Antibody Fv variants against a Bacillaceae glutaredoxin

The target was glutaredoxin from Bacillaceae: MTKQNVVVYVSEDCSQCDKVLSHLENWEVEYTEKNISQNKQFIQELQHQKVYGTPAVFVDDLKILGFQKNKLKQALGIDTGSTFYKGSKLHFKRQ

The starting Fv, numbered sequentially along each chain, was: VH: EVQLVQSGAEVKKPGASVKVSCKASGYTFRRYALHWVRQAPGQGLEWIGGIDPLLGIAKYRRKFQGRVTMTADTSTSTVYMELSSLRSEDTAVYYCTRRQRGSDGGAKVYWGQGTLVTVSS VL: DVQVTQSPSSLSASVGDRVTITCRSSQSLTGSNGKNYLSWYLHKPGKAPQLLIYGASTRASGVPDRFSGSGSGTDFTLTISSLQPEDFATYYCLQSYFGPRTFGQGTKVEIK

In silico complex, binder last:
Amino acid sequence: MTKQNVVVYVSEDCSQCDKVLSHLENWEVEYTEKNISQNKQFIQELQHQKVYGTPAVFVDDLKILGFQKNKLKQALGIDTGSTFYKGSKLHFKRQ
Amino acid sequence: EVQLVQSGAEVKKPGASVKVSCKASGYTFRRYALHWVRQAPGQGLEWIGGIDPLLGIAKYRRKFQGRVTMTADTSTSTVYMELSSLRSEDTAVYYCTRRQRGSDGGAKVYWGQGTLVTVSS
Amino acid sequence: DVQVTQSPSSLSASVGDRVTITCRSSQSLTGSNGKNYLSWYLHKPGKAPQLLIYGASTRASGVPDRFSGSGSGTDFTLTISSLQPEDFATYYCLQSYFGPRTFGQGTKVEIK
């Protein structure tokens, strides 16, 4: 039973990053946060993916750049008939 | 350095309300939820609820629904917890707390100093 | 709300003893990424709770290695390999997989 792998690249002083993080927390999505202001290795990871700004959300292989609420919801299976969130409760319908 | 500084002790009568504040500093306030935990004398720790300060969304343990309200003021980096219709069993030390977020959210946990609320006639 | 239940509710032990505390959840706390959303806290009167273990088995920064955690799914264990005088406290498990978070009822560890 495998869920999506969600990685979020953020920076300090980034209002769009704030919006992404708050919505992911509110939707109770499991994710890994990578703050490029705290670890410059993450900048190299983004550049390897041809990404040059934050926020950058990776849902498995899908790149969602900037705060794109509706794209995030679609990629994460939220509001499309989803009946689960963390673990067994709300998100087991996606994919 | 992350700091959570709470308002001072309160003495209340049954039926009153109390509002405890938690002022945050040393981090980007709007990026982290704040949660409230209490411990009554001789009792265990009890999670009350939490609030997302950017969205203003609060979630409460069912036991407290209807009696607790949590709010956030991003301009002062302060979270408030108001508990109404106080009873003697609400006598407790109330803590605000912040964790790391995401799937690695247990690595660091920060706590306020606690606020004693005493409910007595 | 998801219930977590600790065993025992209290115990008495001597310095140097091995102490084992269990925490059982009504629902699995293991996420799809294999991570366990179960933490252990130490709490002494007049002090804020202190995080000991997160992710079921990872020691928090500065926590002595006599503290270890194990388990997955619904069954979790905190072990103190050699009890020290400063370990007299109440221990709590906390589940953070389901909202809202819920503590176990606590285990009071008393030194004989």
């Amino acid at each position: 039973m495998t869920k999506q792998n969600v990685v979020v690249y953020v920076s300090e002083d980034c209002s769009q990053c704030d919006k992404v993080l708050s919505h992911l927390e509110n939707w109770e999505v499991e994710y890994t946060e990578k703050n490029i202001s705290q670890n410059k290795q993450f900048i190299q990871e983004l550049q390897h993916q041809k990404v040059y700004g934050t926020p950058a959300v990776f849902v498995d292989d899908l790149k969602i750049l900037g705060f794109q609420k509706n794209k995030l919801k679609q990629a994460l299976g939220i509001d499309t008939g989803s009946t689960f969130y963390k673990g067994s409760k709300l998100h087991f319908k996606r994919q | 350095e992350v700091q959570l500084v709470q308002s001072g002790a309160e003495v209340k009568k049954p039926g009153a309300s109390v509002k405890v504040s938690c002022k945050a500093s040393g981090y980007t306030f709007r990026r982290y939820a704040l949660h409230w935990v209490r411990q009554a004398p001789g009792q265990g720790l009890e999670w009350i609820g939490g609030i997302d300060p950017l969205l203003g969304i609060a979630k409460y343990r069912r036991k407290f629904q209807g009696r607790v309200t949590m709010t956030a003021d991003t301009s002062t980096s302060t979270v408030y917890m108001e508990l109404s219709s106080l009873r003697s069993e609400d006598t407790a030390v109330y803590y605000c707390t912040r964790r790391q977020r995401g799937s690695d959210g247990g690595a660091k946990v920060y706590w306020g100093q606690g606020t004693l609320v005493t409910v007595s006639s | 709300d998801v219930q977590v239940t600790q065993s025992p509710s209290s115990l008495s032990a001597s310095v140097g003893d091995r102490v084992t505390i269990t925490c059982r959840s009504s629902q699995s706390l293991t996420g799809s990424n294999g991570k366990n959303y179960l933490s252990w806290y130490l709490h002494k009167p007049g002090k804020a709770p202190q995080l000991l273990i997160y992710g079921a088995s990872t020691r928090a920064s500065g926590v002595p290695d006599r503290f270890s955690g194990s388990g997955s799914g619904t069954d979790f264990t905190l072990t103190i390999s050699s009890l020290q005088p400063e370990d007299f406290a109440t221990y709590y498990c906390l589940q953070s997989y389901f909202g809202p978070r819920t503590f176990g009822q606590g285990t009071k560890v008393e030194i004989k």

All structures and outcomes here were computed rather than measured, and real binding may differ.

The first design, heavy K59R, was predicted to be neutral and was not kept. Lys59 had hydrogen-bonded to the backbone of target Asn26 and formed a salt bridge with target Glu28. In a shifted pose, the arginine only grazed target Thr83, Phe84 and Tyr85, and heavy Arg101 lost its salt bridge to target Glu33. The contacts did not explain why these losses were tolerated.

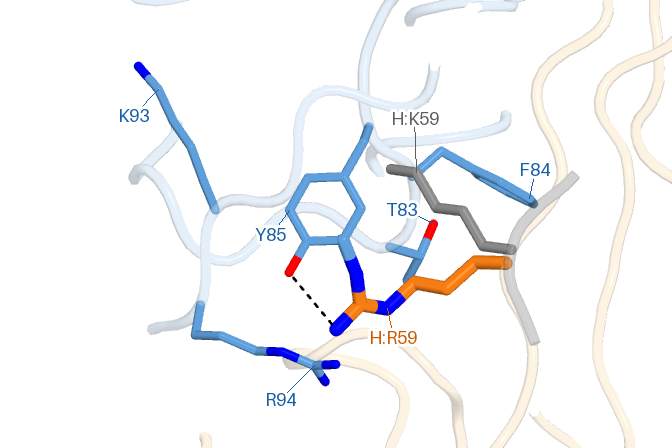
Heavy K59R near target Thr83, Phe84 and Tyr85, with the old binder laid onto the new pose, the old side chain gray, the new one orange and target residues blue. In every panel, a dashed line is a polar contact in that particular model; the discussion ignores those that don't recur across predictions.

With heavy T28N, the modelled interaction got stronger, and this became the working design. Thr28 had made no steady contact, whereas the asparagine lightly touched target Asp18. The pose also moved, and the backbone of light Ser32 gained a hydrogen bond to target Glu30, so the benefit may have been partly indirect.

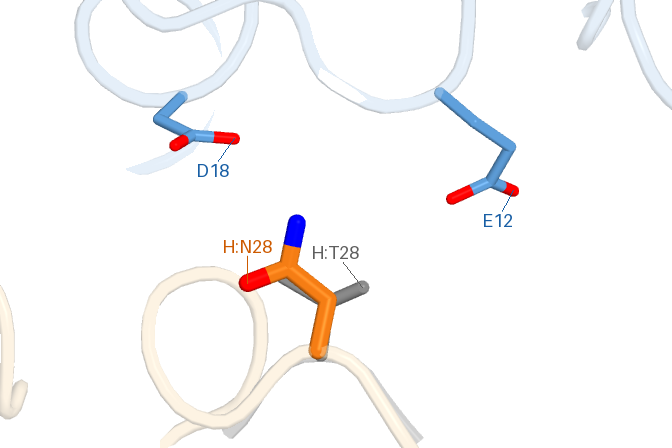
Heavy T28N with target Glu12 and Asp18.

Light G34K left computed binding about level and was set aside. The glycine had only brushed target Lys3, and the lysine found no lasting partner.

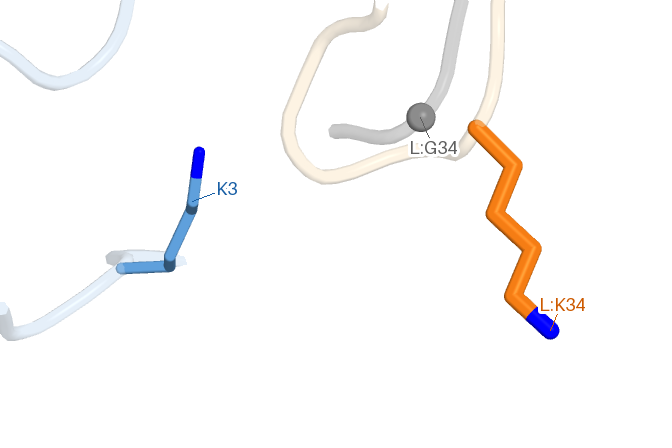
Light G34K with target Lys3.

Light S28Q was predicted to be neutral and was not carried forward. Although the pose shifted, neither serine nor glutamine held a contact with the target.

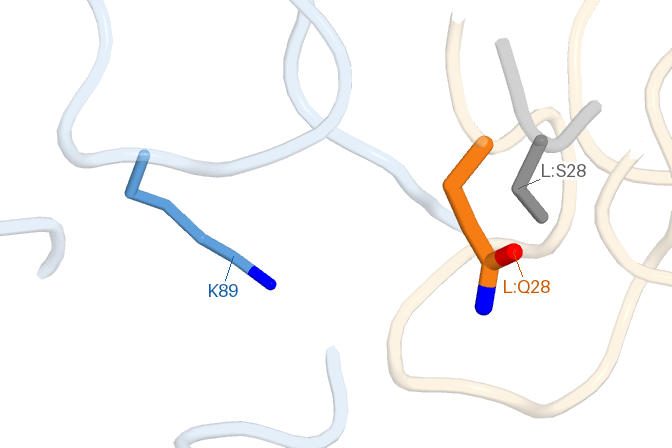
Light S28Q with target Lys89.

Light Y97E roughly matched the working design in silico and was not adopted. The tyrosine's faint contact with target Glu30 disappeared, as did the hydrogen bonds from light Ser32 to that residue, suggesting that they were dispensable in the shifted pose.

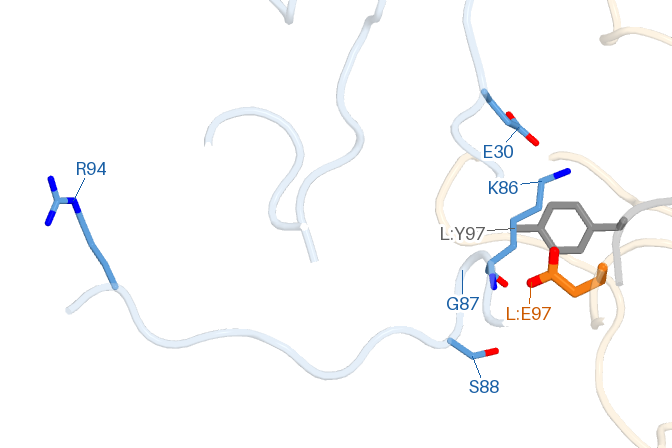
Light Y97E with target Glu30, Lys86 and Arg94.

Heavy G102L + light G99R outperformed the working design in silico, and both changes were carried forward. Light Arg99 formed a salt bridge with target Glu28, where glycine had offered nothing. Heavy Leu102 gave up a backbone hydrogen bond to target Glu25 and only skimmed target Thr32 and Glu33. In the new pose, heavy Tyr32 settled against target Leu21 and Glu25 and hydrogen-bonded to Glu33, while heavy Lys59 and Arg101 lost salt bridges. The rearrangement may explain the gain, but neither change could be credited alone.

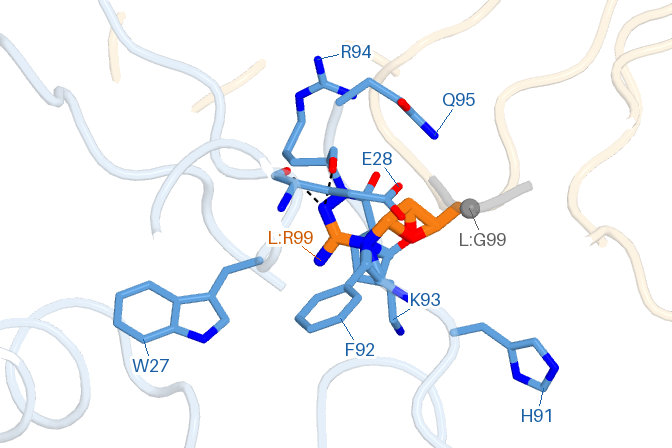
Light G99R near target Trp27 and Glu28, with the old binder laid onto the new pose.

Heavy Y32F + heavy R99I sent computed binding sharply down. Heavy Tyr32 had rested against target Leu21, Glu25 and Glu33, hydrogen-bonding to the last, and heavy Arg99 had paired with target Glu30. Neither replacement held a contact in the altered pose. Removing a hydroxyl and a positive charge probably suited this acidic surface poorly, though their shares could not be separated.

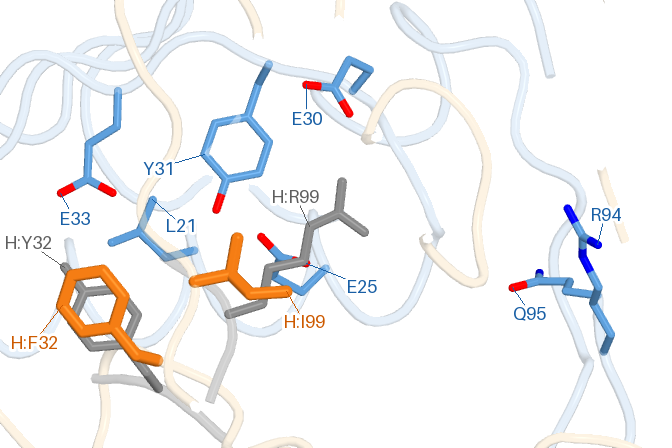
Heavy Y32F + heavy R99I with target Leu21, Glu25, Glu30 and Glu33.

Heavy R30H + light R99S was predicted to be strongly deleterious. Heavy Arg30 had made a salt bridge with target Asp18 and a backbone hydrogen bond to target Ser22, but histidine barely reached Ser22. Light Ser99 lost the bridge to target Glu28. The pose moved, and new contacts elsewhere, including one between heavy Arg31 and target Glu33, apparently did not compensate. Either change could have been responsible.

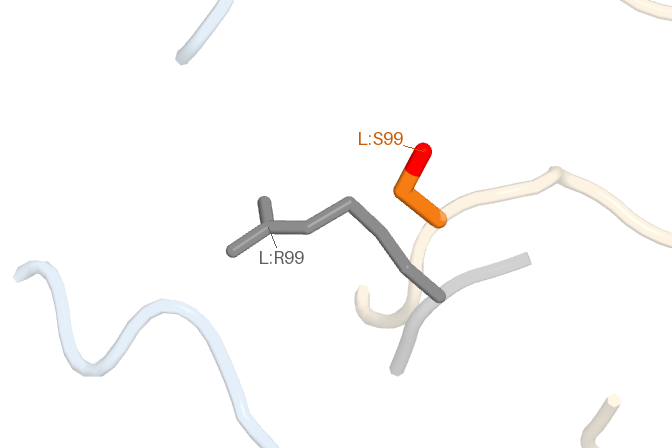
Light R99S, with the old binder laid onto the new pose and no target residue close enough to draw.

Heavy R30Y alone made the modelled interaction much weaker. No reliable pose emerged, so the tyrosine's contacts were unknown. Loss of the charge that had paired with target Asp18 was a plausible cause.

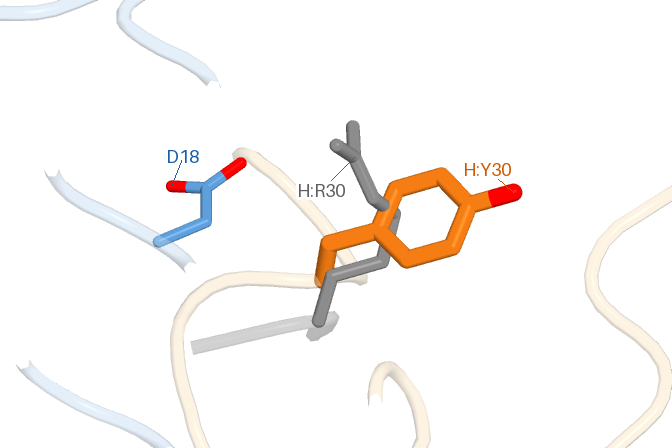
Heavy R30Y with target Asp18.

Heavy Y32L underperformed by a wide margin in silico. Leucine kept none of the tyrosine's contacts with target Leu21, Glu25 and Glu33. As the pose shifted, hydrogen bonds from heavy Asn28 to target Asp18 and from the heavy Ala33 backbone to target Glu25 also went. The site seemed to need tyrosine's combination of ring and hydroxyl, beyond simple hydrophobic bulk.

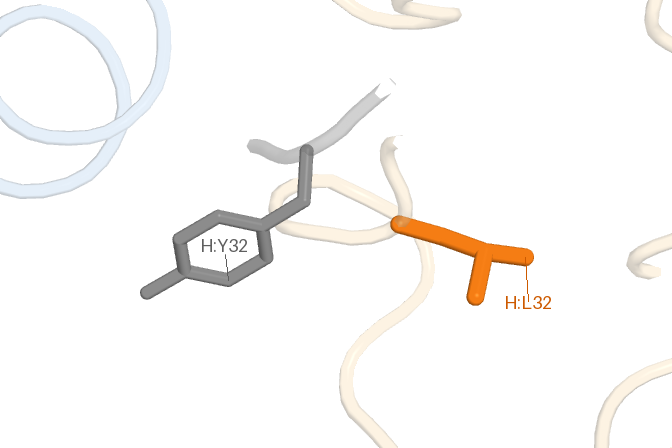
Heavy Y32L, with the old binder laid onto the new pose and no target residue near enough to show.

With light R99T + light R101G, computed binding went far down. Threonine still lay against target Glu28 but could not form a salt bridge, and light position 101 had no steady contact before or after. The pose changed, and heavy Tyr32 came away from target Leu21 and Glu25, although heavy Lys59 regained its bridge to target Glu28. The disturbance of heavy CDR1 may have mattered, but it could not be assigned to one change.

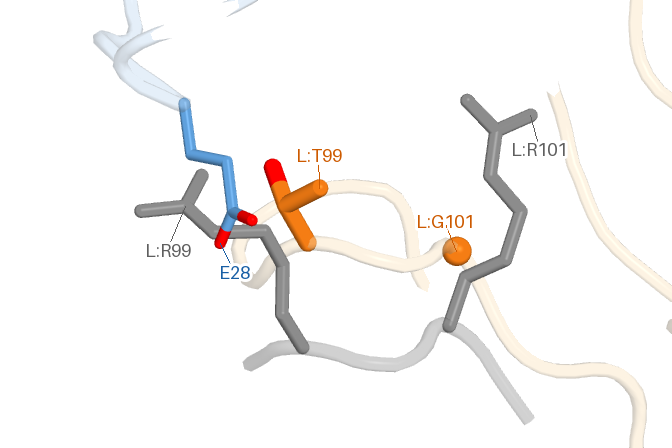
Light R99T + light R101G near target Glu28, with the old binder laid onto the new pose.

Heavy D52N was predicted to be beneficial and entered the working design. The aspartate had sat against target Ser22, and asparagine kept that contact while adding a hydrogen bond to its backbone. An amide can donate a hydrogen bond to a backbone carbonyl where a carboxylate cannot, which likely explained the gain.

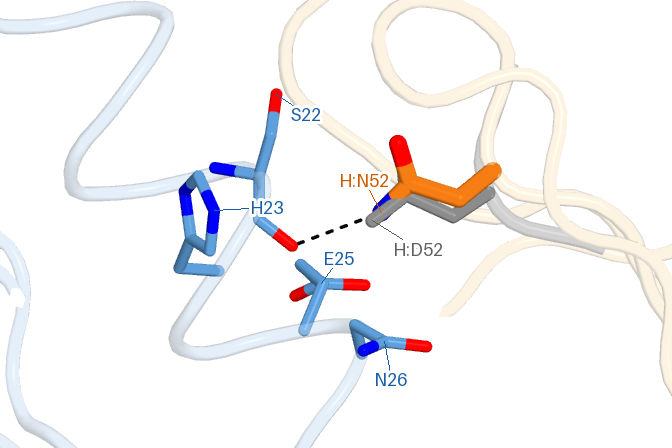
Heavy D52N with target Ser22, His23, Glu25 and Asn26.

Heavy L102D made little difference to the modelled interaction, so leucine stayed. Both residues only grazed target Thr32 and Glu33, suggesting that the leucine's hydrophobicity contributed little.

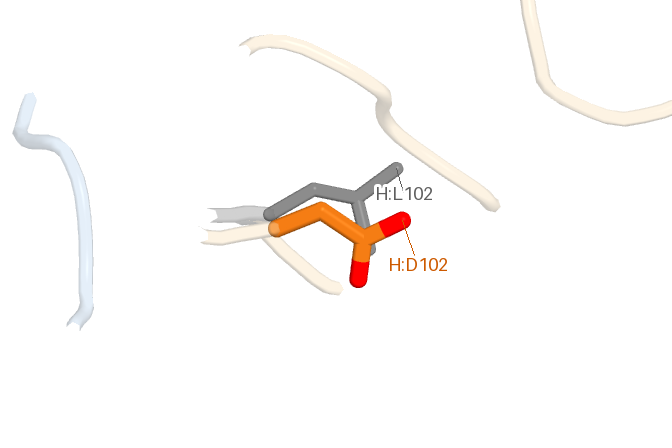
Heavy L102D, with no target residue close enough to draw.

Heavy R31K drove computed binding steeply down. Lysine preserved the salt bridge with target Asp18 and the packing against Asp18 and Leu21, but lost the hydrogen bond to the backbone of target Ser11. The pose shifted, costing heavy Asn28 and Arg30 their bonds to target Asp18, while the light chain picked up contacts with target Asn5 and Asp60. Charge alone appeared insufficient, perhaps because arginine's broad guanidinium group could engage an acid and a backbone together.

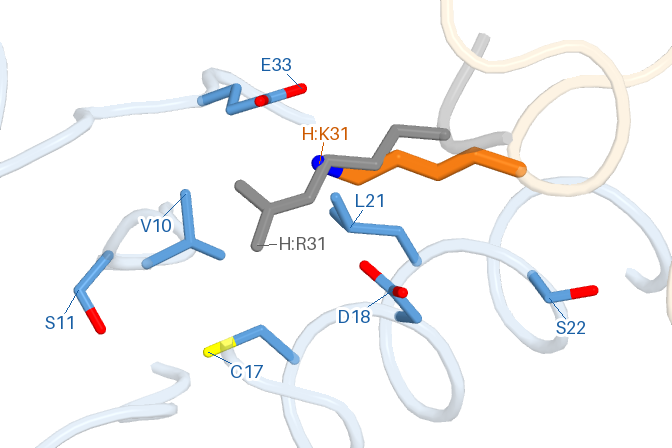
Heavy R31K with target Ser11, Asp18 and Leu21.

Heavy G at that position, the change R31G, was also predicted to be strongly deleterious. Glycine made only glancing contacts with target Asp18, Leu21, Ser22 and Glu25, losing both the salt bridge and the bond to target Ser11. Heavy Tyr32 and Ala33 lost contacts with target Glu25 as well, consistent with the arginine anchoring its loop.

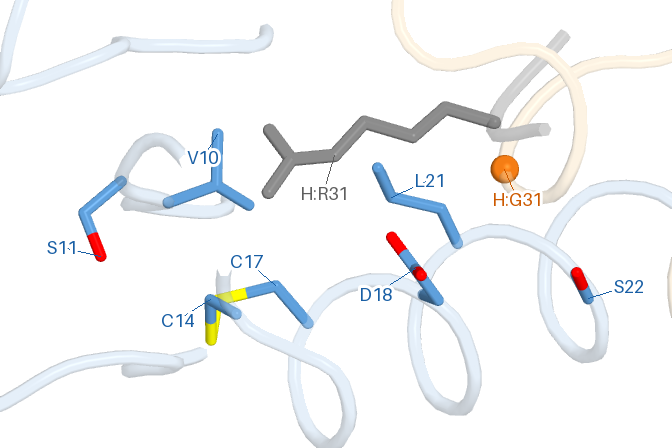
Heavy R31G with target Ser11, Asp18, Leu21 and Ser22.

Light R99P performed on a par with the working design in silico and was not kept. By this stage light Arg99 only brushed target Glu28, and proline nestled against it. Light Tyr97 gained hydrogen bonds with target Lys3, possibly offsetting those lost from heavy Arg30 to target Ser22 and from heavy Lys59 to target Asn26.

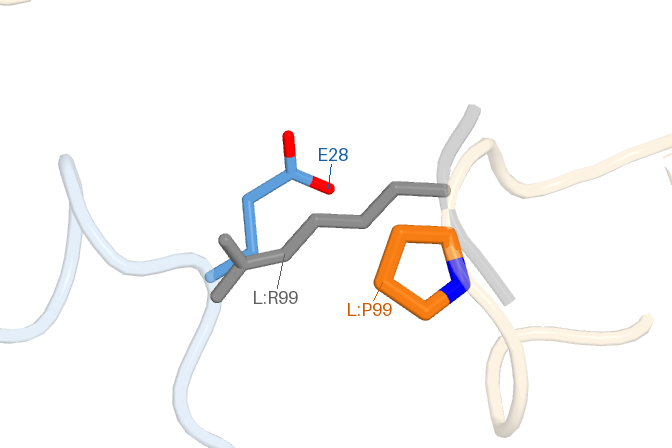
Light R99P near target Glu28, with the old binder laid onto the new pose.

With heavy R31V + heavy R99N, the modelled interaction got much weaker. Valine still packed against target Asp18 and Leu21 but made neither of the arginine's polar contacts, and heavy Asn99 lost the salt bridge to target Glu30. The pose moved, and heavy Tyr32 lost packing too. The result fitted the other replacements of heavy Arg31, leaving the role of heavy Arg99 unresolved.

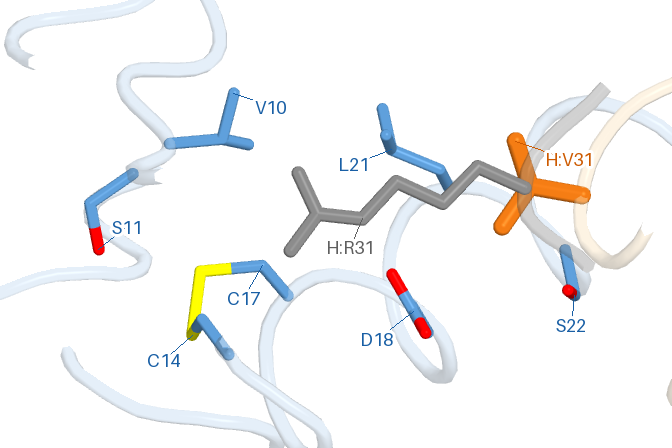
Heavy R31V with target Ser11, Asp18 and Leu21.

The best design overall carried heavy T28N + heavy D52N + heavy G102L + light G99R. It far outperformed the start in silico, with a confidently predicted interface.

Its sequence was: VH: EVQLVQSGAEVKKPGASVKVSCKASGYNFRRYALHWVRQAPGQGLEWIGGINPLLGIAKYRRKFQGRVTMTADTSTSTVYMELSSLRSEDTAVYYCTRRQRLSDGGAKVYWGQGTLVTVSS VL: DVQVTQSPSSLSASVGDRVTITCRSSQSLTGSNGKNYLSWYLHKPGKAPQLLIYGASTRASGVPDRFSGSGSGTDFTLTISSLQPEDFATYYCLQSYFRPRTFGQGTKVEIK

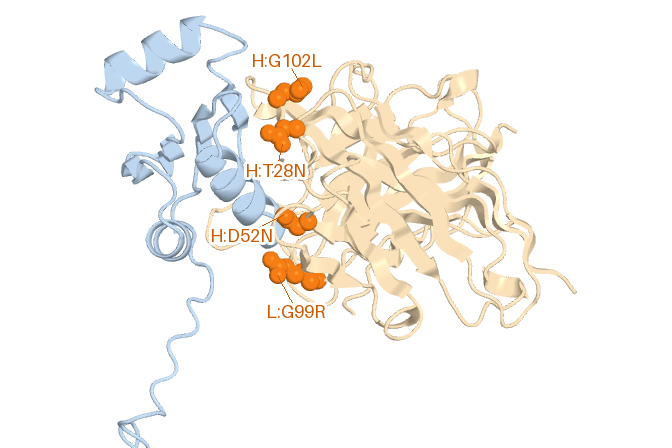
The whole final complex, with the target pale blue, the binder pale orange and side chains that differ from the start as orange spheres.

The predictions favored an interface built on heavy CDR1, lying along the target helix from Asp18 to Glu25. They preferred arginine at heavy 30 for target Asp18, arginine at heavy 31 for both Asp18 and the Ser11 backbone, and tyrosine at heavy 32 for target Leu21, Glu25 and Glu33. Neutral amides suited heavy 28 and 52, which in the final model hydrogen-bonded to target Asp18 and the Ser22 backbone, respectively.

Around that core, heavy Leu54 and Leu55 covered the helix, while heavy Arg99, heavy Arg101 and light Arg101 met the acidic patch of target Glu25, Glu28 and Glu30. None of these was changed alone, so the case for keeping them rested mainly on their modelled contacts. Heavy 59 and 102 and light 28, 34, 97 and 99 each tolerated a substitution. The changes most clearly disfavored were those that removed the arginines or the tyrosine at heavy 30 to 32, even one as mild as arginine to lysine at heavy 31.